# Nanobody replacements at a helix and loop surface of bacterial acylphosphatase

The nanobody covers a surface of bacterial acylphosphatase formed by two helical stretches, a short adjoining loop and the N-terminal tail. All structures and binding outcomes described here come from modelling, and none has been measured.

Target sequence: MQDGPRTSLQARIQGRVQGVGFRFFVLREARGLGLTGTVANRPDGSVEVKAAGGREALEELLGRLRRGPTLSRVDHVEVQWDIPLPDMSEFTIEF

Starting nanobody: QVQLQESGGGLVQPGGSLRLSCAASGTILSEYRNGWYRQAPGKERELVASILSSGYTSYAESVEGRFTISRDNVKNTLYLQMNSLKPEDTAMYYCRDYFSGSWGQGTQVTVSS

Predicted structure:
């Protein structure tokens, strides 16, 4: 498939982002963009997203993460590109 | 409830053209990724073309330069313009809405001399 160069990112989202439906929001957006990966709550109150796919779809996902779902407040998004990720066939929530 | 309705398939000679349509209801195609897939007899279903919410398009190498995916956001309809058709393009063609994961019922394209 010629979907452009495949790449990956890891994002850590800080703010009022746990307990507000953020992980389900990420799951739906990532699947709708055709991305694979995971989303998890972290003990420090942040949400961690690891995603793989085409660069353009990952950039769209980032824009959506910066907005977040209606009840959230996103204060900061830290992003690392081109990280090694295991091959994943879908996007899931990790606990 | 999401519904996807493909149309526009048929029998065509090599070198001919067809335009496939996929009318969608119960989902908004412009918000996410959509794609056209095909499945030839005895083969697995393969992605042929996709379009992102941004309008960015990508194609399988076997169809690049001959096929064009597009979307009409007002009509909520996905298209595949197929030019310079070859016998190896013969397949059942399906549209897919990635948000819902839904598939249409398919439309048959047969390219025969």

Numbering is sequential along each chain, not by an antibody scheme. On the target, one helical stretch presents Arg28, Glu29, Gly32 and Leu33, with Gly34 just beyond it. The other presents Glu56, Ala57, Glu60 and Arg64, while Asp3 lies in the tail. Each design makes replacements in the nanobody and is compared with the reference, the best sequence so far.

## 1. Leu52Ile, Tyr59Met and Tyr98Lys

With Leu52Ile, Tyr59Met and Tyr98Lys, predicted affinity is much lower, and no reliable complex emerges. In the reference, CDR2 Leu52 rests against target Glu56 and Ala57, Tyr59 grazes the tail, and CDR3 Tyr98 covers target Gly32 and Gly34. Glycines expose backbone that suits a flat ring, so lysine may fit poorly, although its effect is not isolated.

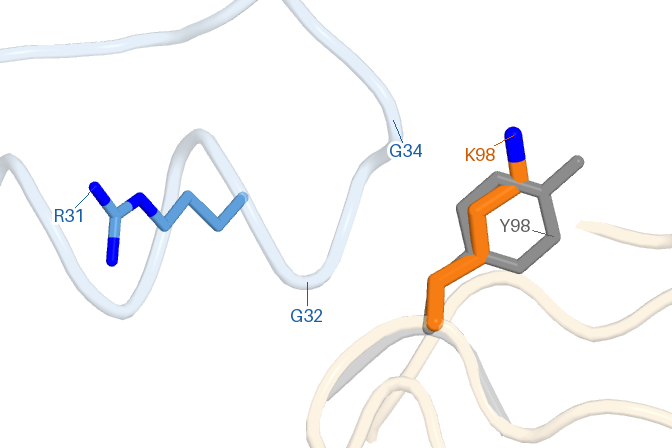
Tyr98Lys, overlaid on the reference pose near target Arg31, Gly32 and Gly34, with the old side chain gray, the new one orange and target residues blue. The close-ups each come from a single predicted structure, whose polar contacts are dashed; the text goes by what most predictions agree on, which may be fewer bonds.

## 2. Tyr32His, Ser53Arg and Ser54Arg

Tyr32His, Ser53Arg and Ser54Arg give a large predicted loss, leaving the binding geometry uncertain. Reference Tyr32, in CDR1, hydrogen-bonds to target Glu29, and Ser53 to target Glu60 and Arg64, while Ser54 hardly reaches Glu60. An arginine at 53 could crowd this site and repel Arg64.

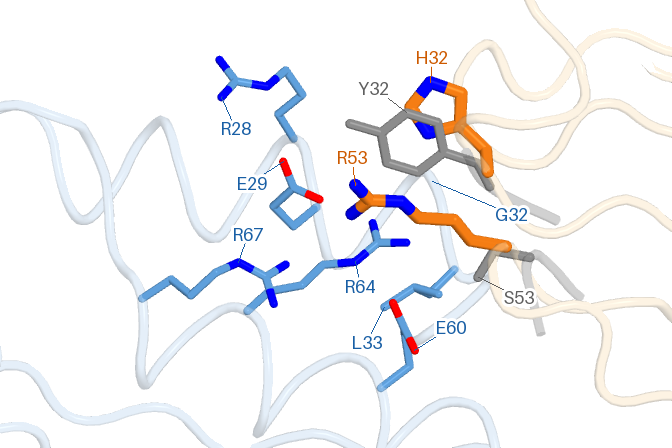
Tyr32His and Ser53Arg with target Glu29, Gly32, Glu60 and Arg64.

## 3. Leu52Gln, Ser54Thr and Tyr59Glu

Computed binding drops sharply with Leu52Gln, Ser54Thr and Tyr59Glu, and the nanobody cannot be placed reliably. Glutamine puts a polar amide where leucine meets target Glu56 and Ala57. That may matter more than the other replacements, which alter only marginal contacts.

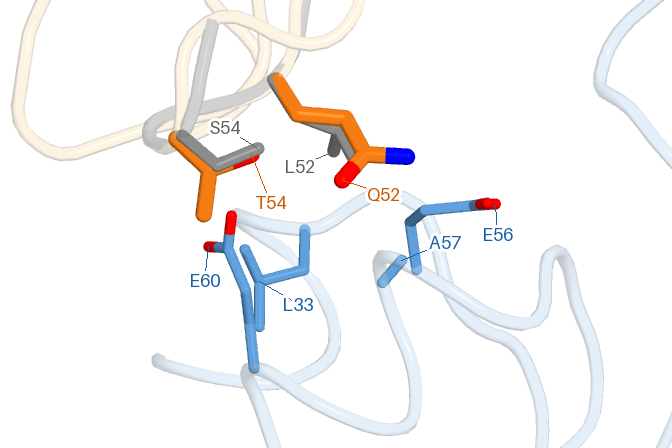
Leu52Gln and Ser54Thr, overlaid on the reference pose near target Glu56, Ala57 and Glu60.

## 4. Ser54Arg

Ser54Arg alone is predicted to be neutral. Arginine turns a glancing contact with target Glu60 into packing and a salt bridge, but the cost of desolvating and ordering a long side chain may cancel the benefit. The reference keeps Ser54.

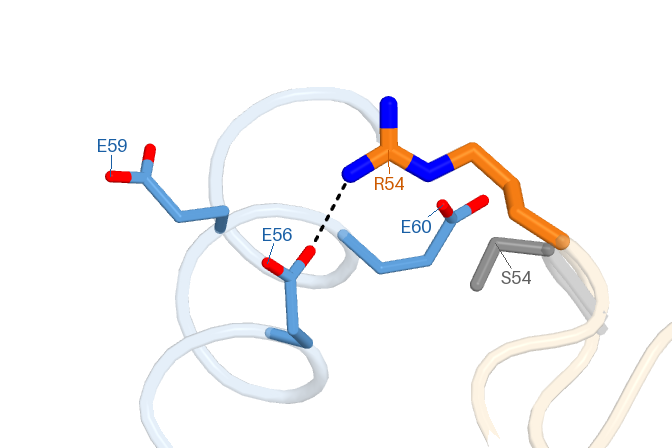
Ser54Arg with target Glu56, Glu59 and Glu60.

## 5. Phe99Tyr

Phe99Tyr leaves predicted affinity about the same. Both rings lie against target Arg28 from CDR3, and the added hydroxyl finds no hydrogen-bond partner on the target. Phe99 stays.

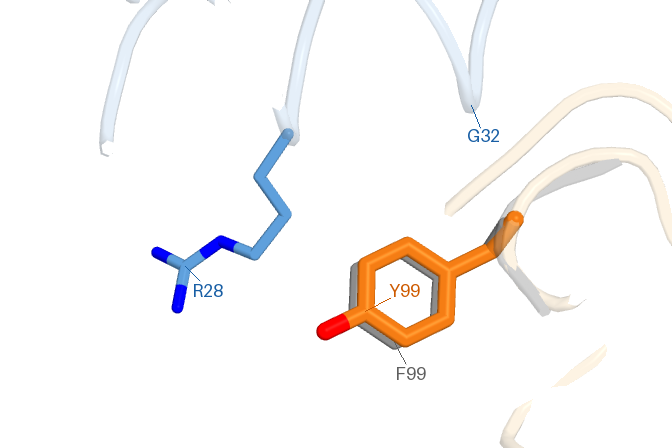
Phe99Tyr with target Arg28 and Gly32.

## 6. Tyr32Gly

Tyr32Gly yields a predicted gain. The tyrosine's hydrogen bond to target Glu29 and its packing on Glu29 and Gly32 give way to a faint contact with target Gly32. Meanwhile, nanobody Ser54 now packs against Glu60 and Phe99 reaches target Gly32, suggesting that removing the ring lets the loops settle closer. This design becomes the reference.

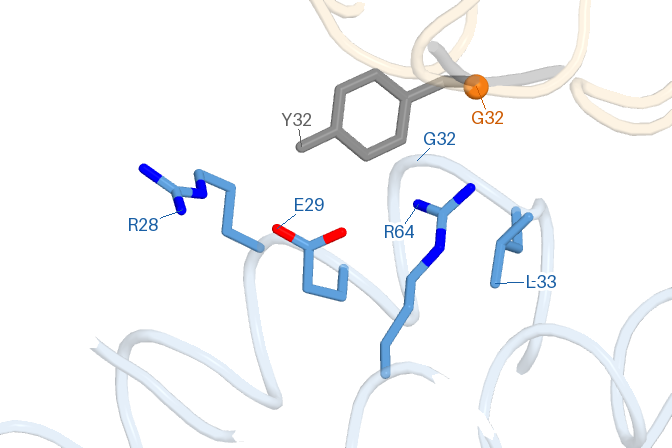
Tyr32Gly with target Glu29, Gly32 and Leu33.

## 7. Arg33Tyr, Ser58Lys and Tyr98Asp

Predicted binding is far weaker with Arg33Tyr, Ser58Lys and Tyr98Asp, and no credible pose is found. Reference Arg33, in CDR1, forms a salt bridge with target Asp3, which CDR2 Ser58 also touches. Tyrosine cannot supply that charge, and aspartate at 98 removes the ring over the target glycines. Either could contribute, as could the longer side chain at 58.

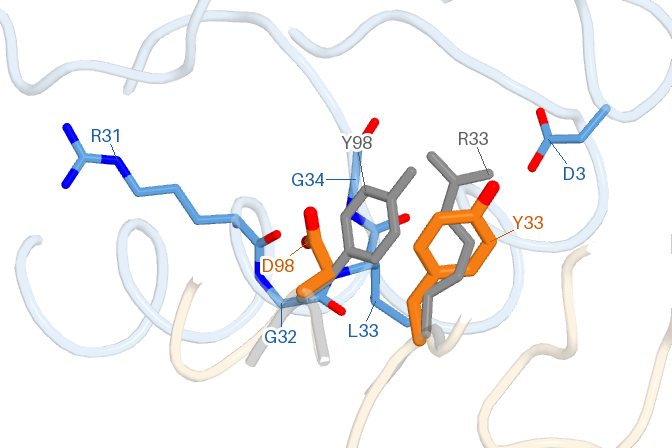
Arg33Tyr and Tyr98Asp, overlaid on the reference pose near target Asp3, Gly32, Leu33 and Gly34.

## 8. Arg33Lys

With Arg33Lys, computed binding goes up. Lysine retains the salt bridge to target Asp3, the packing on Leu33 and the backbone hydrogen bond with target Gly32. It gives up a hydrogen bond to the Leu33 backbone but adds packing on Asp3, so its smaller charged group may fit better between tail and helix. Lys33 joins the reference.

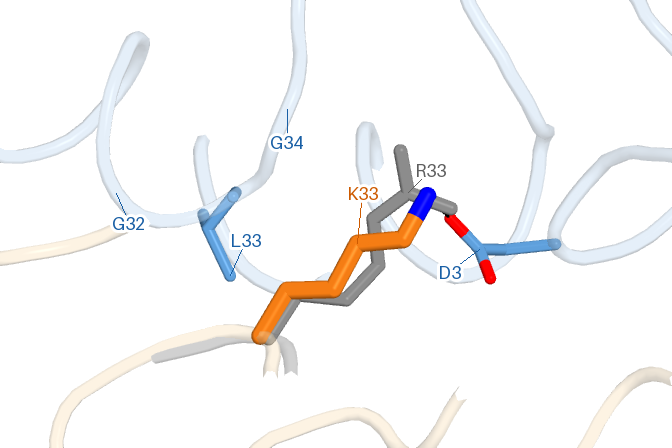
Arg33Lys with target Asp3, Gly32 and Leu33.

## 9. Ser54Arg

On the updated reference, Ser54Arg is predicted to be deleterious. Ser54 now hydrogen-bonds to target Glu60 through both backbone and side chain, whereas arginine only packs there. The tail contacts also rearrange: nanobody Tyr56 and Thr57 gain contacts, but Lys33 loses Asp3 and framework Leu47 loses Met1. A replacement that was neutral in design 4 apparently has more to disrupt here, and Ser54 is retained.

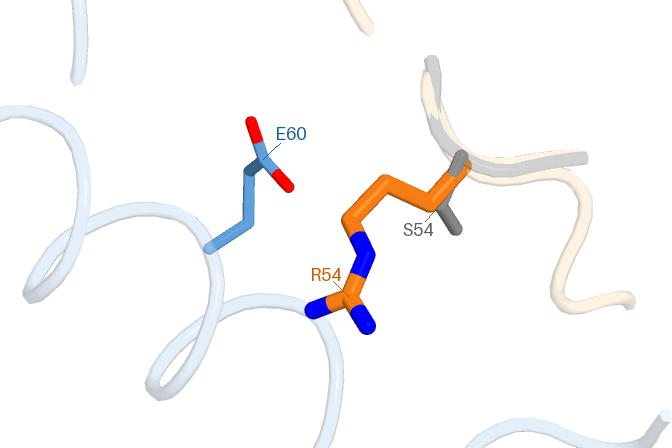
Ser54Arg with target Glu60.

## 10. Ser50Asp, Leu52Asn and Tyr56Arg

Ser50Asp, Leu52Asn and Tyr56Arg, all in CDR2, lower predicted affinity greatly and leave no dependable complex. Reference Ser50 hydrogen-bonds to target Asp3, while Leu52 and Tyr56 each span Asp3 and Glu56. Aspartate at 50 would face a like charge, and the other replacements remove nonpolar surface between tail and helix.

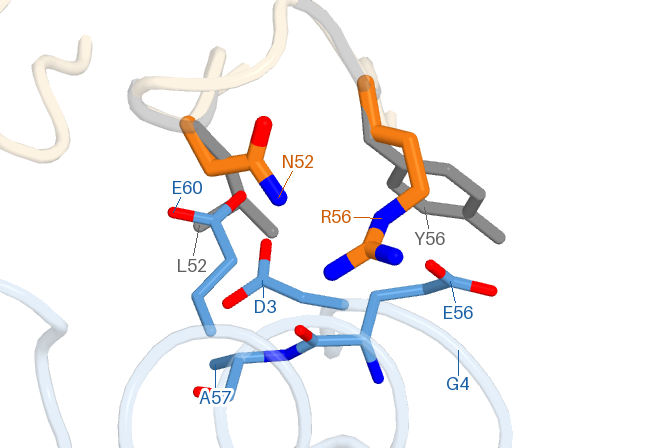
Leu52Asn and Tyr56Arg, overlaid on the reference pose near target Asp3, Glu56, Ala57 and Glu60.

## 11. Ser58Pro

Ser58Pro causes a large predicted loss on its own, with the pose unresolved. In the reference, Ser58 touches target Met1 and hydrogen-bonds to the Gln2 backbone. Proline has neither a hydroxyl nor a backbone NH, and it may also distort the nanobody strand beside the tail.

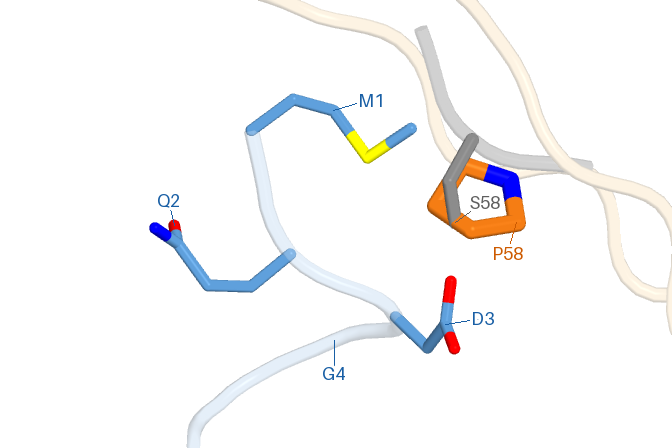
Ser58Pro with target Met1, Gln2, Asp3 and Gly4.

## 12. Glu31Leu, Ser58Asp and Phe99Trp

Predicted binding is stronger with Glu31Leu, Ser58Asp and Phe99Trp. CDR1 position 31 keeps its backbone hydrogen bond to target Arg64. Asp58 retains the Met1 and Gln2 contacts and adds packing and a hydrogen bond to the backbone of target Asp3, despite their like charges. Trp99 stays on target Arg28 and trades Gly32 for Glu29, while nanobody Ser53 loses its bond to Glu60. No single replacement can be credited, and all three enter the reference.

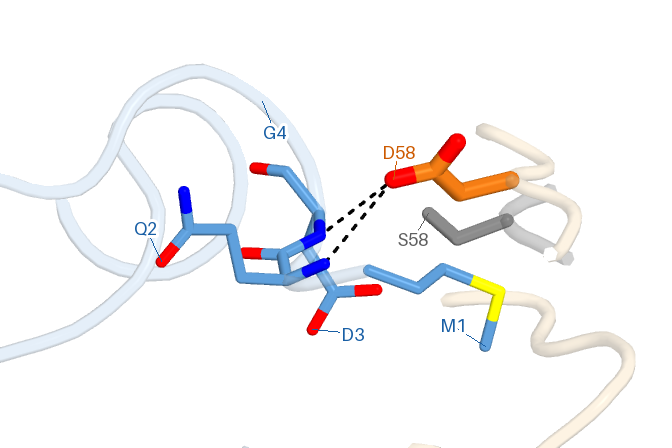
Ser58Asp with target Met1, Gln2, Asp3 and Gly4.

## 13. Lys33Arg, Asp58Asn and Trp99Phe

Lys33Arg, Asp58Asn and Trp99Phe send computed binding steeply down. Arg33 still packs against target Asp3 but forms no salt bridge. Asn58 bonds to Asp3 and the Gly4 backbone while releasing Met1 and Gln2, and Phe99 exchanges Glu29 for target Gly32. Nanobody Ser53 regains Glu60, but Tyr56 loses Asp3. A looser hold on the tail may outweigh the relief of charge repulsion at 58.

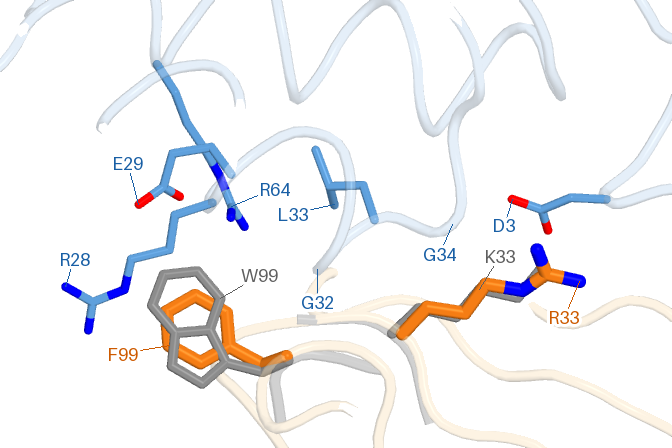
Lys33Arg and Trp99Phe with target Asp3, Arg28, Glu29, Gly32 and Leu33.

## 14. Gly32Tyr, Asp58Asn and Trp99Phe

For Gly32Tyr, Asp58Asn and Trp99Phe, predicted affinity is much lower, and no convincing pose remains. Restoring the ring at nanobody position 32 may undo the closer fit inferred in design 6. However, the other two replacements also appear in design 13 and could account for much of the loss.

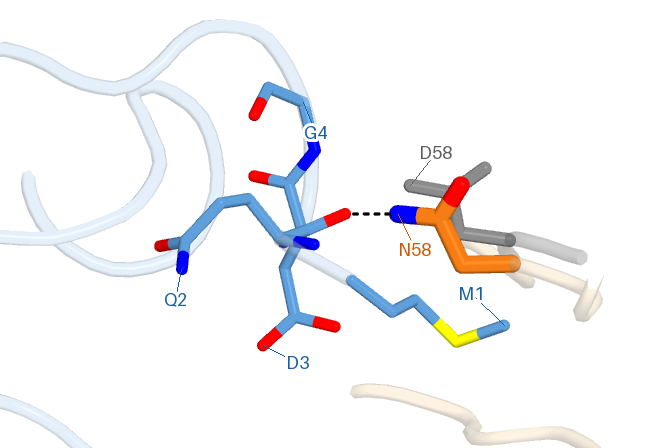
Asp58Asn with target Met1, Gln2, Asp3 and Gly4.

## 15. Leu52Tyr

Leu52Tyr is predicted to be strongly deleterious, and the complex cannot be modelled with confidence. Reference Leu52 sits among target Asp3, Glu56, Ala57 and Glu60, where a long, rigid ring probably lacks room. The earlier losses involving isoleucine, glutamine and asparagine are consistent with a site selective for leucine's shape, though those designs carry other replacements.

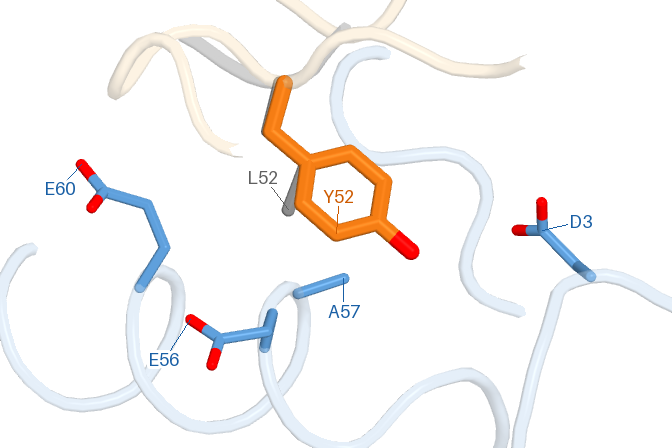
Leu52Tyr with target Asp3, Glu56, Ala57 and Glu60.

## 16. Leu31Gln, Gly32Trp and Trp99Phe

Leu31Gln, Gly32Trp and Trp99Phe bring a large predicted loss, with no reliable placement. Glutamine could preserve the backbone bond to target Arg64, but tryptophan adds bulk beside target Gly32, and phenylalanine shrinks the ring on Arg28 and Glu29. Crowding at nanobody position 32 is a plausible cause, though not an isolated one.

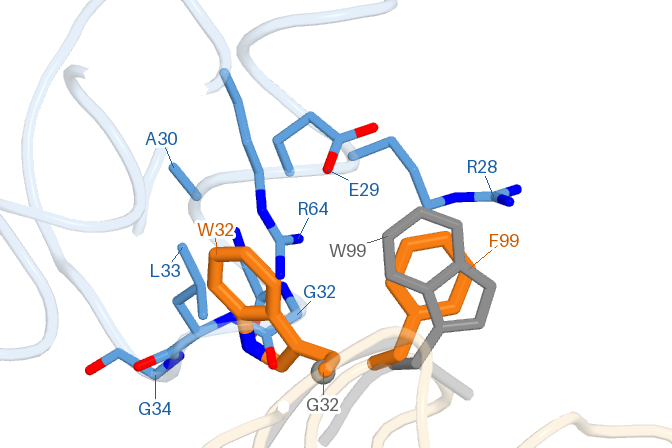
Gly32Trp and Trp99Phe, overlaid on the reference pose near target Arg28, Glu29, Gly32 and Leu33.

## Final design and target preferences

Design 12 is the best overall, carrying Glu31Leu, Tyr32Gly, Arg33Lys, Ser58Asp and Phe99Trp. Its predicted binding is far stronger than that of the starting nanobody, and its interface is modelled with confidence.

Final nanobody: QVQLQESGGGLVQPGGSLRLSCAASGTILSLGKNGWYRQAPGKERELVASILSSGYTDYAESVEGRFTISRDNVKNTLYLQMNSLKPEDTAMYYCRDYWSGSWGQGTQVTVSS

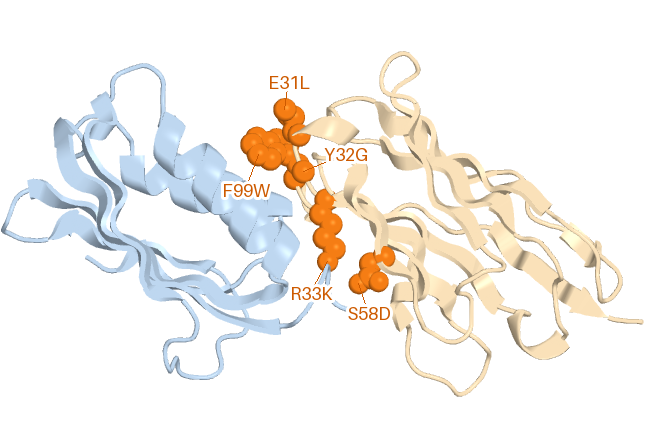
The final complex, with the target pale blue, the nanobody pale orange and side chains that differ from the start as orange spheres.

At the target's tail, the predictions favor lysine at nanobody position 33 to pair with Asp3, supported by Ser50 and a short hydrogen-bonding residue at 58. Along the helix bearing Glu56, Glu60 and Arg64, they favor Leu52 and Tyr56 for packing, with small serines at 53 and 54 for hydrogen bonds. Over the other helix, they favor glycine at 32 and aromatic rings at 98 and 99, covering the target glycines and Arg28 respectively. Leu31, Asp58 and Trp99 are supported only as a group.

The models argue against tyrosine at 52, proline at 58, bulk at 32, and arginine at 54 once serine bonds to Glu60. Close fit appears to count for more on this surface than added positive charge.